The starting design is a 112-residue nanobody set against a SnoaL-like domain-containing protein from Xylariaceae.

Target: MPAPTRTELLEAAKGFCDSFAQKRSLDEILSHFSPGGEAGKEKKNDIIVLEHGLPRLAPFLGREFRGLEGAREYFETVGRYLSYEDMRFVEYVADADGEGEGEGGKVVARGKARFTWTETSQSWDETFVYVLQFDECVKLTRYEVWADSGAAYLAARGELAGAKA

Starting nanobody: EVQLVESGGGLVQAGGSLRLSCVASGITVSTALLAWYRQPPGNERDWVATISGDFITYADSVKGRFTVSRDNAKNTLYLQMNSLEPEDTATYYCWDFRNGIWGQGTLVTVSS

This is the structural model for those sequences.
């Protein structure tokens, strides 16, 4: 099977990012992830989702969510605590030089949104980064997030409004 | 002031069970964002489980073996640990995300 082109990687990344930005159903968002075992080989725990940050700052930070069930858990966990508005992706950088068996390439996406910690109703605008890794079928196998963990930490404590004012 | 006090640790044989308690004061367990962590000897603290309302998540290493629950009348969070393995040996802590407070911990030792 030929490796995905740069254009195919970018289209897949935009599809995933737009599904999240447009608040599509969780099943639709998860449809962008690798189902595993598909190409006649069973790959155990192919999917990794990770939002970087110290785990003690928020429940979704600093731990790996594995497999499709783990990916579902990640989105459910984030949705428990956060809401967002005006999400848009402003830059994509693709690397189609996949390495190793089953790798299709990587896309870095830079996004912007207004996040709210729902329990405290405290909000902030942020720029965040996704690093998306794809298999040969252009399905996600790794989804990493870098975001403003400091703002989330303050918002969860009810302290963000004072910091912004 | 917020306090978290863990108890229920002890020595147990592999395959056995223990239930840990975390009694809270200064917060209401039913609405708090709480977690269990553990620190194996000579290692850093590892996340075990988190609870907020009815939403509970577990580390992969403990899924199916550990269960978080609470008793709101006693303002207490529990960790039921089944099918214990020597690798579960650690000091177990409660964590309150909102106030940034640890309990003092309770030691669990699992012998082979």
């Amino acid at each position: 099977m030929p490796a995905p082109t740069r254009t195919e990687l970018l289209e897949a990344a935009k599809g995933f990012c737009d599904s999240f930005a447009q608040k599509r159903s969780l099943d639709e968002i998860l449809s962008h992830f690798s189902p595993g075992g598909e190409a006649g080989k069973e790959k155990k725990n192919d999917i990794i989702v990770l939002e970087h940050g110290l785990p003690r700052l928020a429940p979704f930070l600093g731990r790996e969510f594995r497999g499709l069930e783990g990916a579902r858990e990640y989105f459910e966990t984030v949705g428990r605590y956060l809401s967002y508005e005006d999400m848009r992706f402003v830059e994509y950088v693709a690397d189609a030089d996949g390495e190793g068996e089953g790798e299709g390439g990587k896309v870095v996406a830079r996004g912007k949104a207004r996040f709210t910690w729902t329990e405290t109703s405290q909000s902030w605008d942020e720029t965040f980064v996704y690093v998306l890794q794809f298999d040969e079928c252009v399905k996600l196998t790794r989804y990493e997030v870098w975001a403003d963990s400091g703002a989330a930490y303050l918002a969860a404590r009810g302290e963000l409004a004072g910091a912004k004012a | 002031e917020v306090q978290l006090v863990e108890s229920g640790g002890g020595l147990v044989q592999a395959g056995g069970s223990l239930r840990l308690s975390c009694v809270a004061s200064g917060i209401t367990v039913s609405t708090a964002l709480l977690a269990w962590y553990r620190q194996p000897p000579g290692n850093e603290r590892d996340w075990v489980a988190t609870i907020s309302g009815d939403f509970i998540t577990y580390a992969d290493s403990v899924k199916g073996r550990f269960t978080v629950s609470r008793d709101n009348a006693k303002n207490t969070l529990y960790l039921q640990m089944n099918s214990l393995e020597p690798e579960d040996t650690a000091t177990y802590y409660c964590w309150d995300f909102r106030n940034g407070i640890w309990g003092q911990g309770t030691l669990v030792t699992v012998s082979s």

All structures and binding effects here are computed, not measured in a lab. Residues are numbered sequentially along each chain, not by an antibody scheme.

The nanobody uses all three binding loops. In CDR1, L33 lies against the target's P59 and Y81. In CDR2, S52 hydrogen-bonds to target R80, F55 covers target E76, T77 and R80, and T57 touches target E73. In CDR3, W95 holds target R56, F97 lies along the target from R56 to P59, and R98 forms a salt bridge with target E119. From the framework, W47 and K63 meet the target's R63 and E73, respectively.

## Round 1: F55→E and T57→N

With F55→E and T57→N together, predicted affinity falls sharply, and no reliable bound structure emerges. Glutamate replaces a packing ring with a negative charge near target E76, a plausible problem, though the two edits can't be separated. Both are dropped.

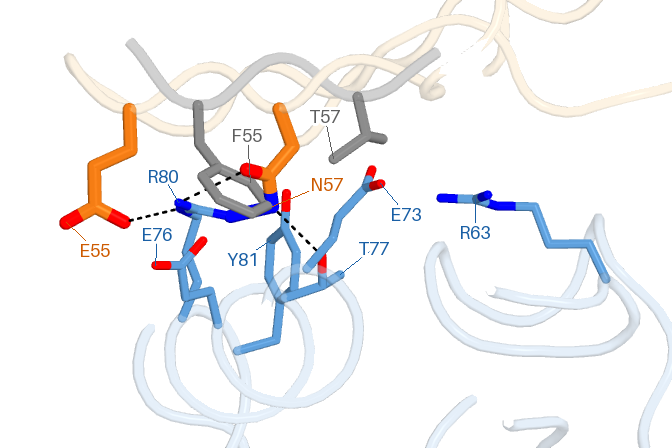
F55→E and T57→N, with old side chains gray, new ones orange, and target residues including E73, E76, T77 and R80 blue. The close-ups each come from a single predicted structure, whose polar contacts are dashed; the description keeps to bonds found in a majority of the models.

## Round 2: G53→A and G100→S

Pairing G53→A with G100→S sends computed binding far down. These glycines only graze target R80 and R157, respectively, and the edited nanobody can't be placed with confidence. One or both loops may depend on a very small or flexible residue.

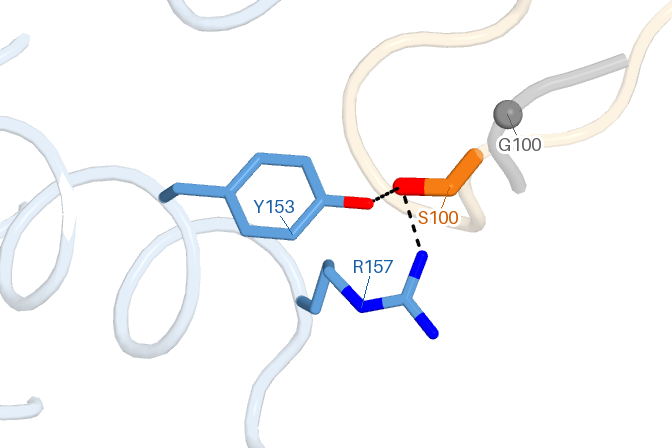
G100→S beside target Y153 and R157.

## Round 3: T57→Q

T57→Q raises predicted affinity. Threonine simply rests against target E73, whereas glutamine hydrogen-bonds to the target's R63, E73 and T77. Its longer reach and its amide, which both donates and accepts hydrogen bonds, seem to suit this patch of mixed charge. Q57 enters the working design, the best so far and the base for further edits.

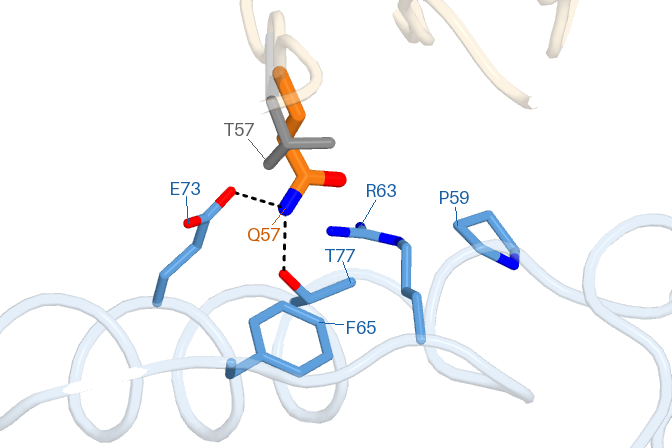
T57→Q among target R63, E73 and T77.

## Round 4: F97→Q

After F97→Q, computed binding goes down steeply. The phenylalanine ring spans target R56, L57, A58 and P59, and with glutamine there is no dependable pose. A flexible polar chain probably can't replace that broad nonpolar surface.

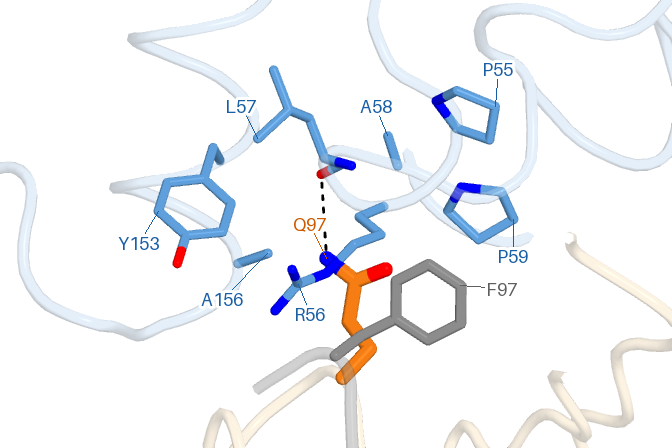
F97→Q along the target stretch from P55 to P59.

## Round 5: S52→D

Computed binding goes up with S52→D. Aspartate keeps the backbone hydrogen bond to target R80, forms a salt bridge with it, and hydrogen-bonds to target Y81. Giving that arginine a negative partner is the likely benefit.

Other contacts shift too: the binder's Y37 and W102 now touch target P55 and R56, respectively, while its T50 leaves target P59. D52 joins the working design.

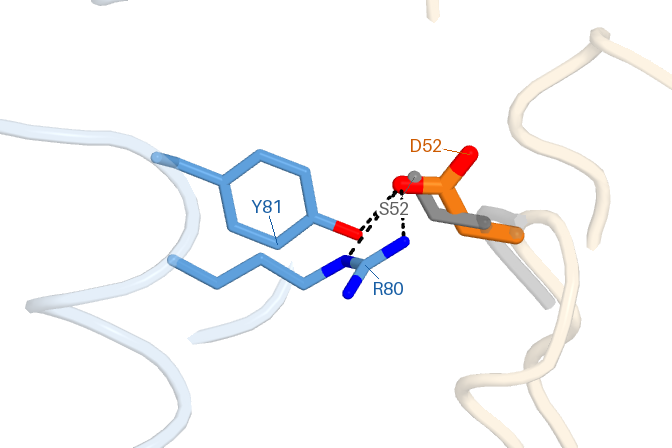
S52→D next to target R80 and Y81.

## Round 6: L33→E and F55→Y

L33→E plus F55→Y brings a large fall in predicted affinity, with no trustworthy complex to inspect. Leucine's place against target P59 and Y81 looks ill suited to a charge. Still, the added hydroxyl at binder position 55, near target T77 and R80, could also contribute.

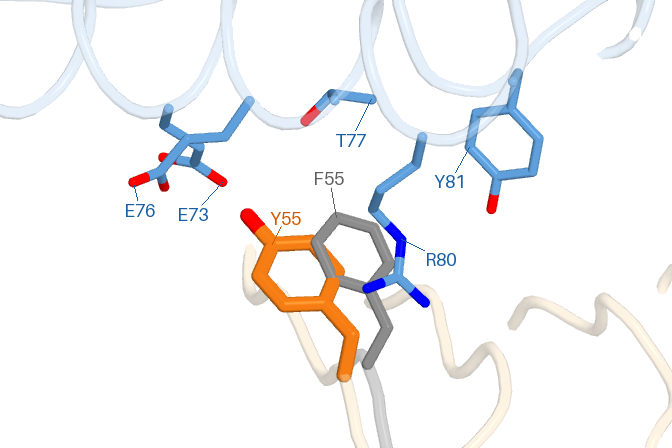
F55→Y near target T77, R80 and Y81.

## Round 7: Q57→S

Predicted affinity falls with Q57→S. Serine keeps a hydrogen bond to target E73 but loses those to target R63 and T77. It appears too short to span the patch, so Q57 stays.

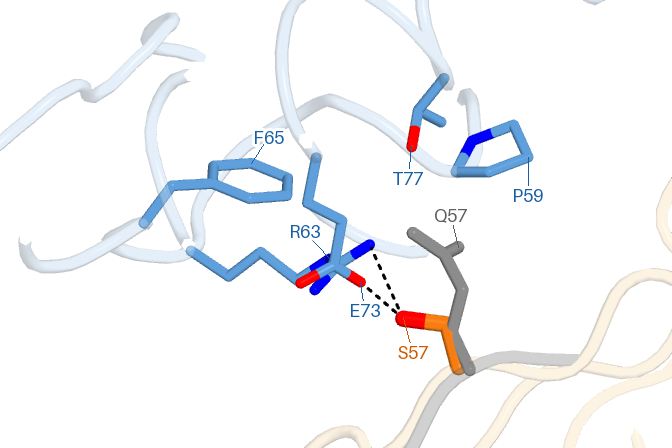
Q57→S facing target R63, E73 and T77.

## Round 8: Q57→E

Q57→E takes computed binding down sharply. Glutamate forms a salt bridge with target R63 and still hydrogen-bonds to target T77, but it brings a negative charge close to target E73. That repulsion probably outweighs the gains, even with binder K63 now pairing with E73. Nearly the same shape as glutamine is not enough.

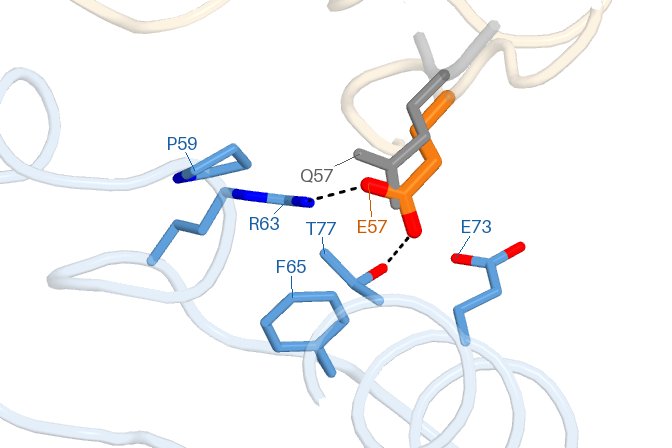
Q57→E with target R63, E73 and T77.

## Round 9: F55→I and R98→Q

When F55→I is combined with R98→Q, predicted affinity falls a long way and the nanobody's placement becomes uncertain. The edits remove both the ring lying on target T77 and R80 and the charge that pairs with target E119. How much each matters is unresolved.

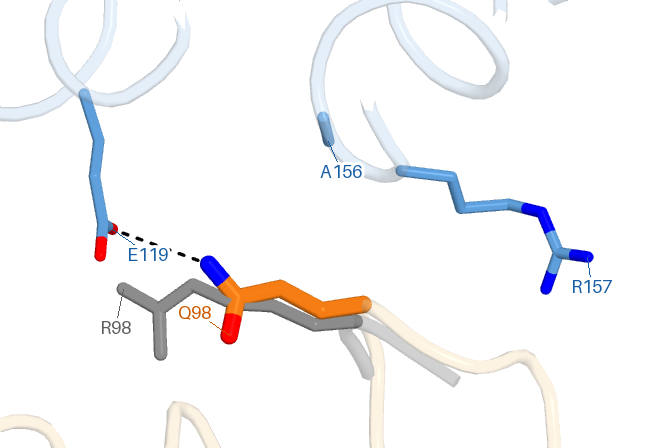
R98→Q near target E119, A156 and R157.

## Round 10: L33→F

With L33→F, computed binding goes far down. Phenylalanine touches target P59 and Y81 as leucine does, while binder Y37 loses contact with target P55. That small change hardly explains so large a drop, though the ring may be too bulky for the space.

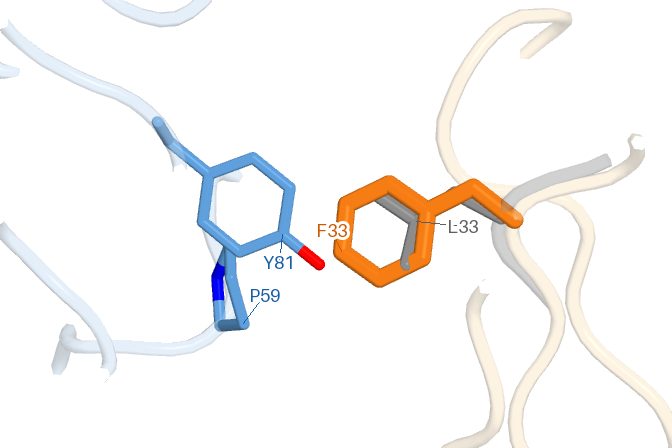
L33→F against target P59 and Y81.

## Round 11: L33→Y

L33→Y makes predicted affinity fall steeply. Tyrosine also reaches target P59 and Y81, but binder Y37 leaves target P55, W95 loses its hydrogen bond to the target's R56 backbone, and F97 lifts off target P59. Both aromatic edits suggest that extra bulk here unseats neighboring contacts. The working design keeps L33.

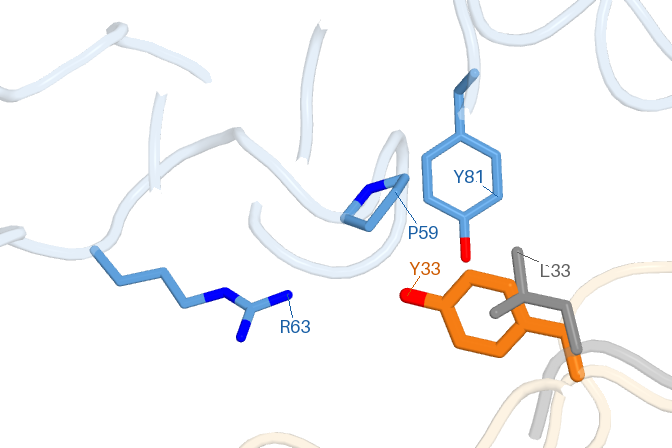
L33→Y beside target P59, R63 and Y81.

## Round 12: F97→Y and G100→A

Together, F97→Y and G100→A push computed binding up. Tyrosine keeps a ring on target R56, A58 and P59, though it no longer touches target L57. Alanine, like glycine, only brushes target Y153 and R157.

The contacts don't explain the gain, and neither edit can be credited alone. Both are carried forward.

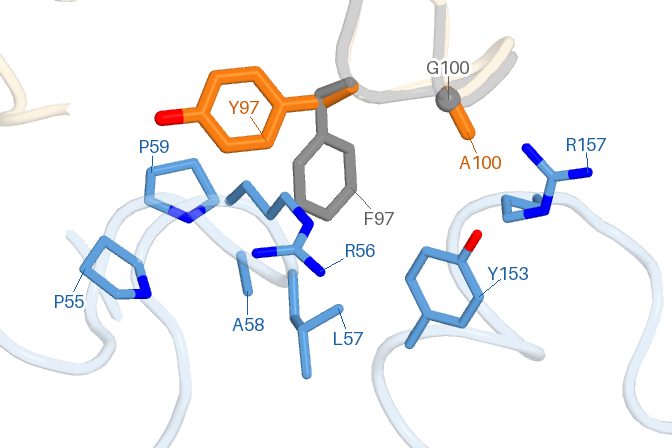
F97→Y and G100→A with target R56, A58, P59, Y153 and R157.

## Round 13: D52→V

D52→V lowers predicted affinity. Valine still lies against target Y81 but gives up the hydrogen bond to it, along with the salt bridge and backbone hydrogen bond to target R80. Nonpolar contact alone seems a poor substitute, and D52 remains.

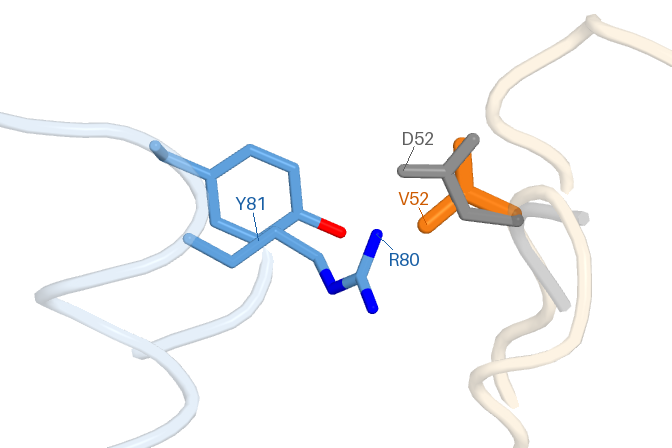
D52→V beside target R80 and Y81.

## Round 14: R98→Y

Computed binding is about level after R98→Y. The salt bridge to target E119 disappears, but tyrosine hydrogen-bonds to target W117 and rests against it and target A156. The new contacts may roughly repay the loss. With no clear gain, R98 stays.

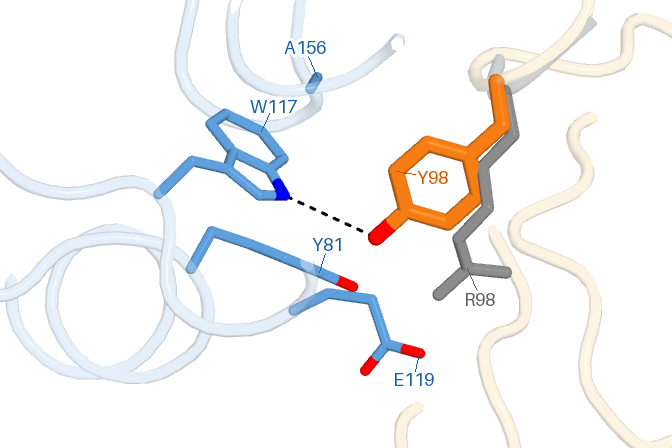
R98→Y among target W117, E119 and A156.

## Round 15: W95→L

Following W95→L, predicted affinity falls. Leucine still touches target R56 but lacks the ring NH that hydrogen-bonds to its backbone. Binder Y37 also loses its hydrogen bonds to the target backbone at P55 and R56, so tryptophan may help seat this whole region. Contacts gained elsewhere, including a salt bridge from binder K63 to target E73, apparently don't compensate.

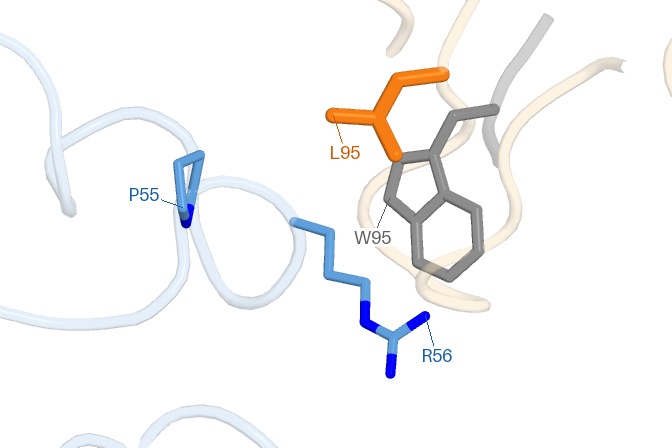
W95→L next to target P55 and R56.

## Round 16: F55→L

F55→L leaves computed binding essentially unchanged. Leucine stays on target R80 and trades target T77 for Y81, while binder D54 gains a salt bridge with R80. An aromatic ring therefore seems optional here, but the working design retains F55.

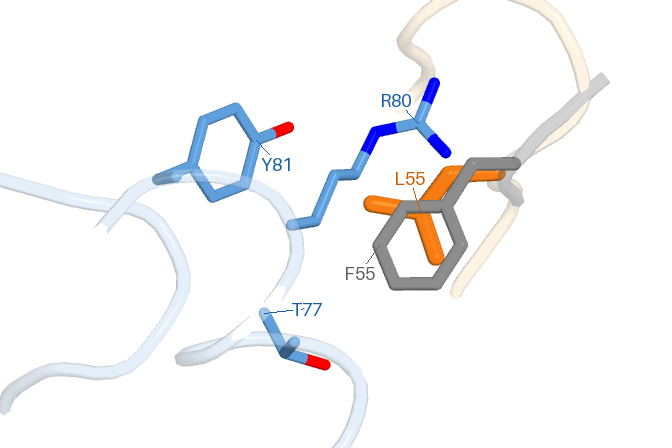
F55→L against target T77, R80 and Y81.

## What this target wants

The best design is the one from round 12, carrying S52→D, T57→Q, F97→Y and G100→A. Its predicted affinity is far above that of the start, and its interface is modelled with confidence.

Final nanobody: EVQLVESGGGLVQAGGSLRLSCVASGITVSTALLAWYRQPPGNERDWVATIDGDFIQYADSVKGRFTVSRDNAKNTLYLQMNSLEPEDTATYYCWDYRNAIWGQGTLVTVSS

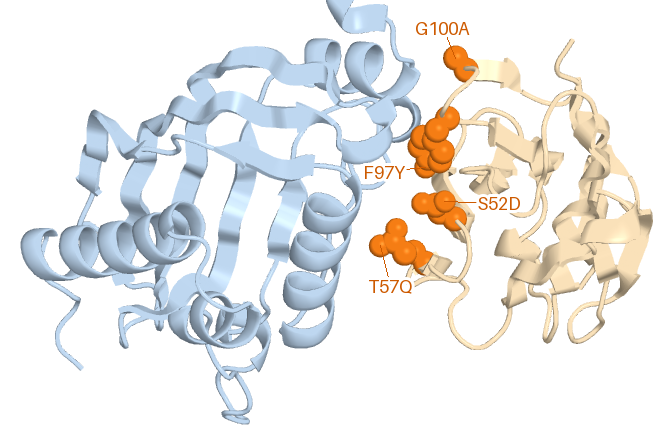
The final complex, with the target pale blue, the binder pale orange, and side chains that differ from the start as orange spheres.

In CDR2, the predictions favor closely matched polar side chains: aspartate at 52 for the target's R80 and Y81, and a long, neutral glutamine at 57 to bridge the target's R63, E73 and T77. Along the target's P55 to P59 stretch, they favor leucine at binder position 33, an aromatic ring at 97, and tryptophan at 95, which joins binder Y37 in hydrogen-bonding to the target backbone. The gain from Y97 is seen only together with A100.

Two binder positions allow some choice. Phenylalanine and leucine fare similarly at 55, as do arginine and tyrosine at 98, each replacement finding contacts of its own.

The predictions argue against aromatic bulk at 33, valine at 52, a short or negatively charged side chain at 57, leucine at 95 and glutamine at 97. Glutamate at 33 or 55 also looks risky, though that evidence comes only from paired edits.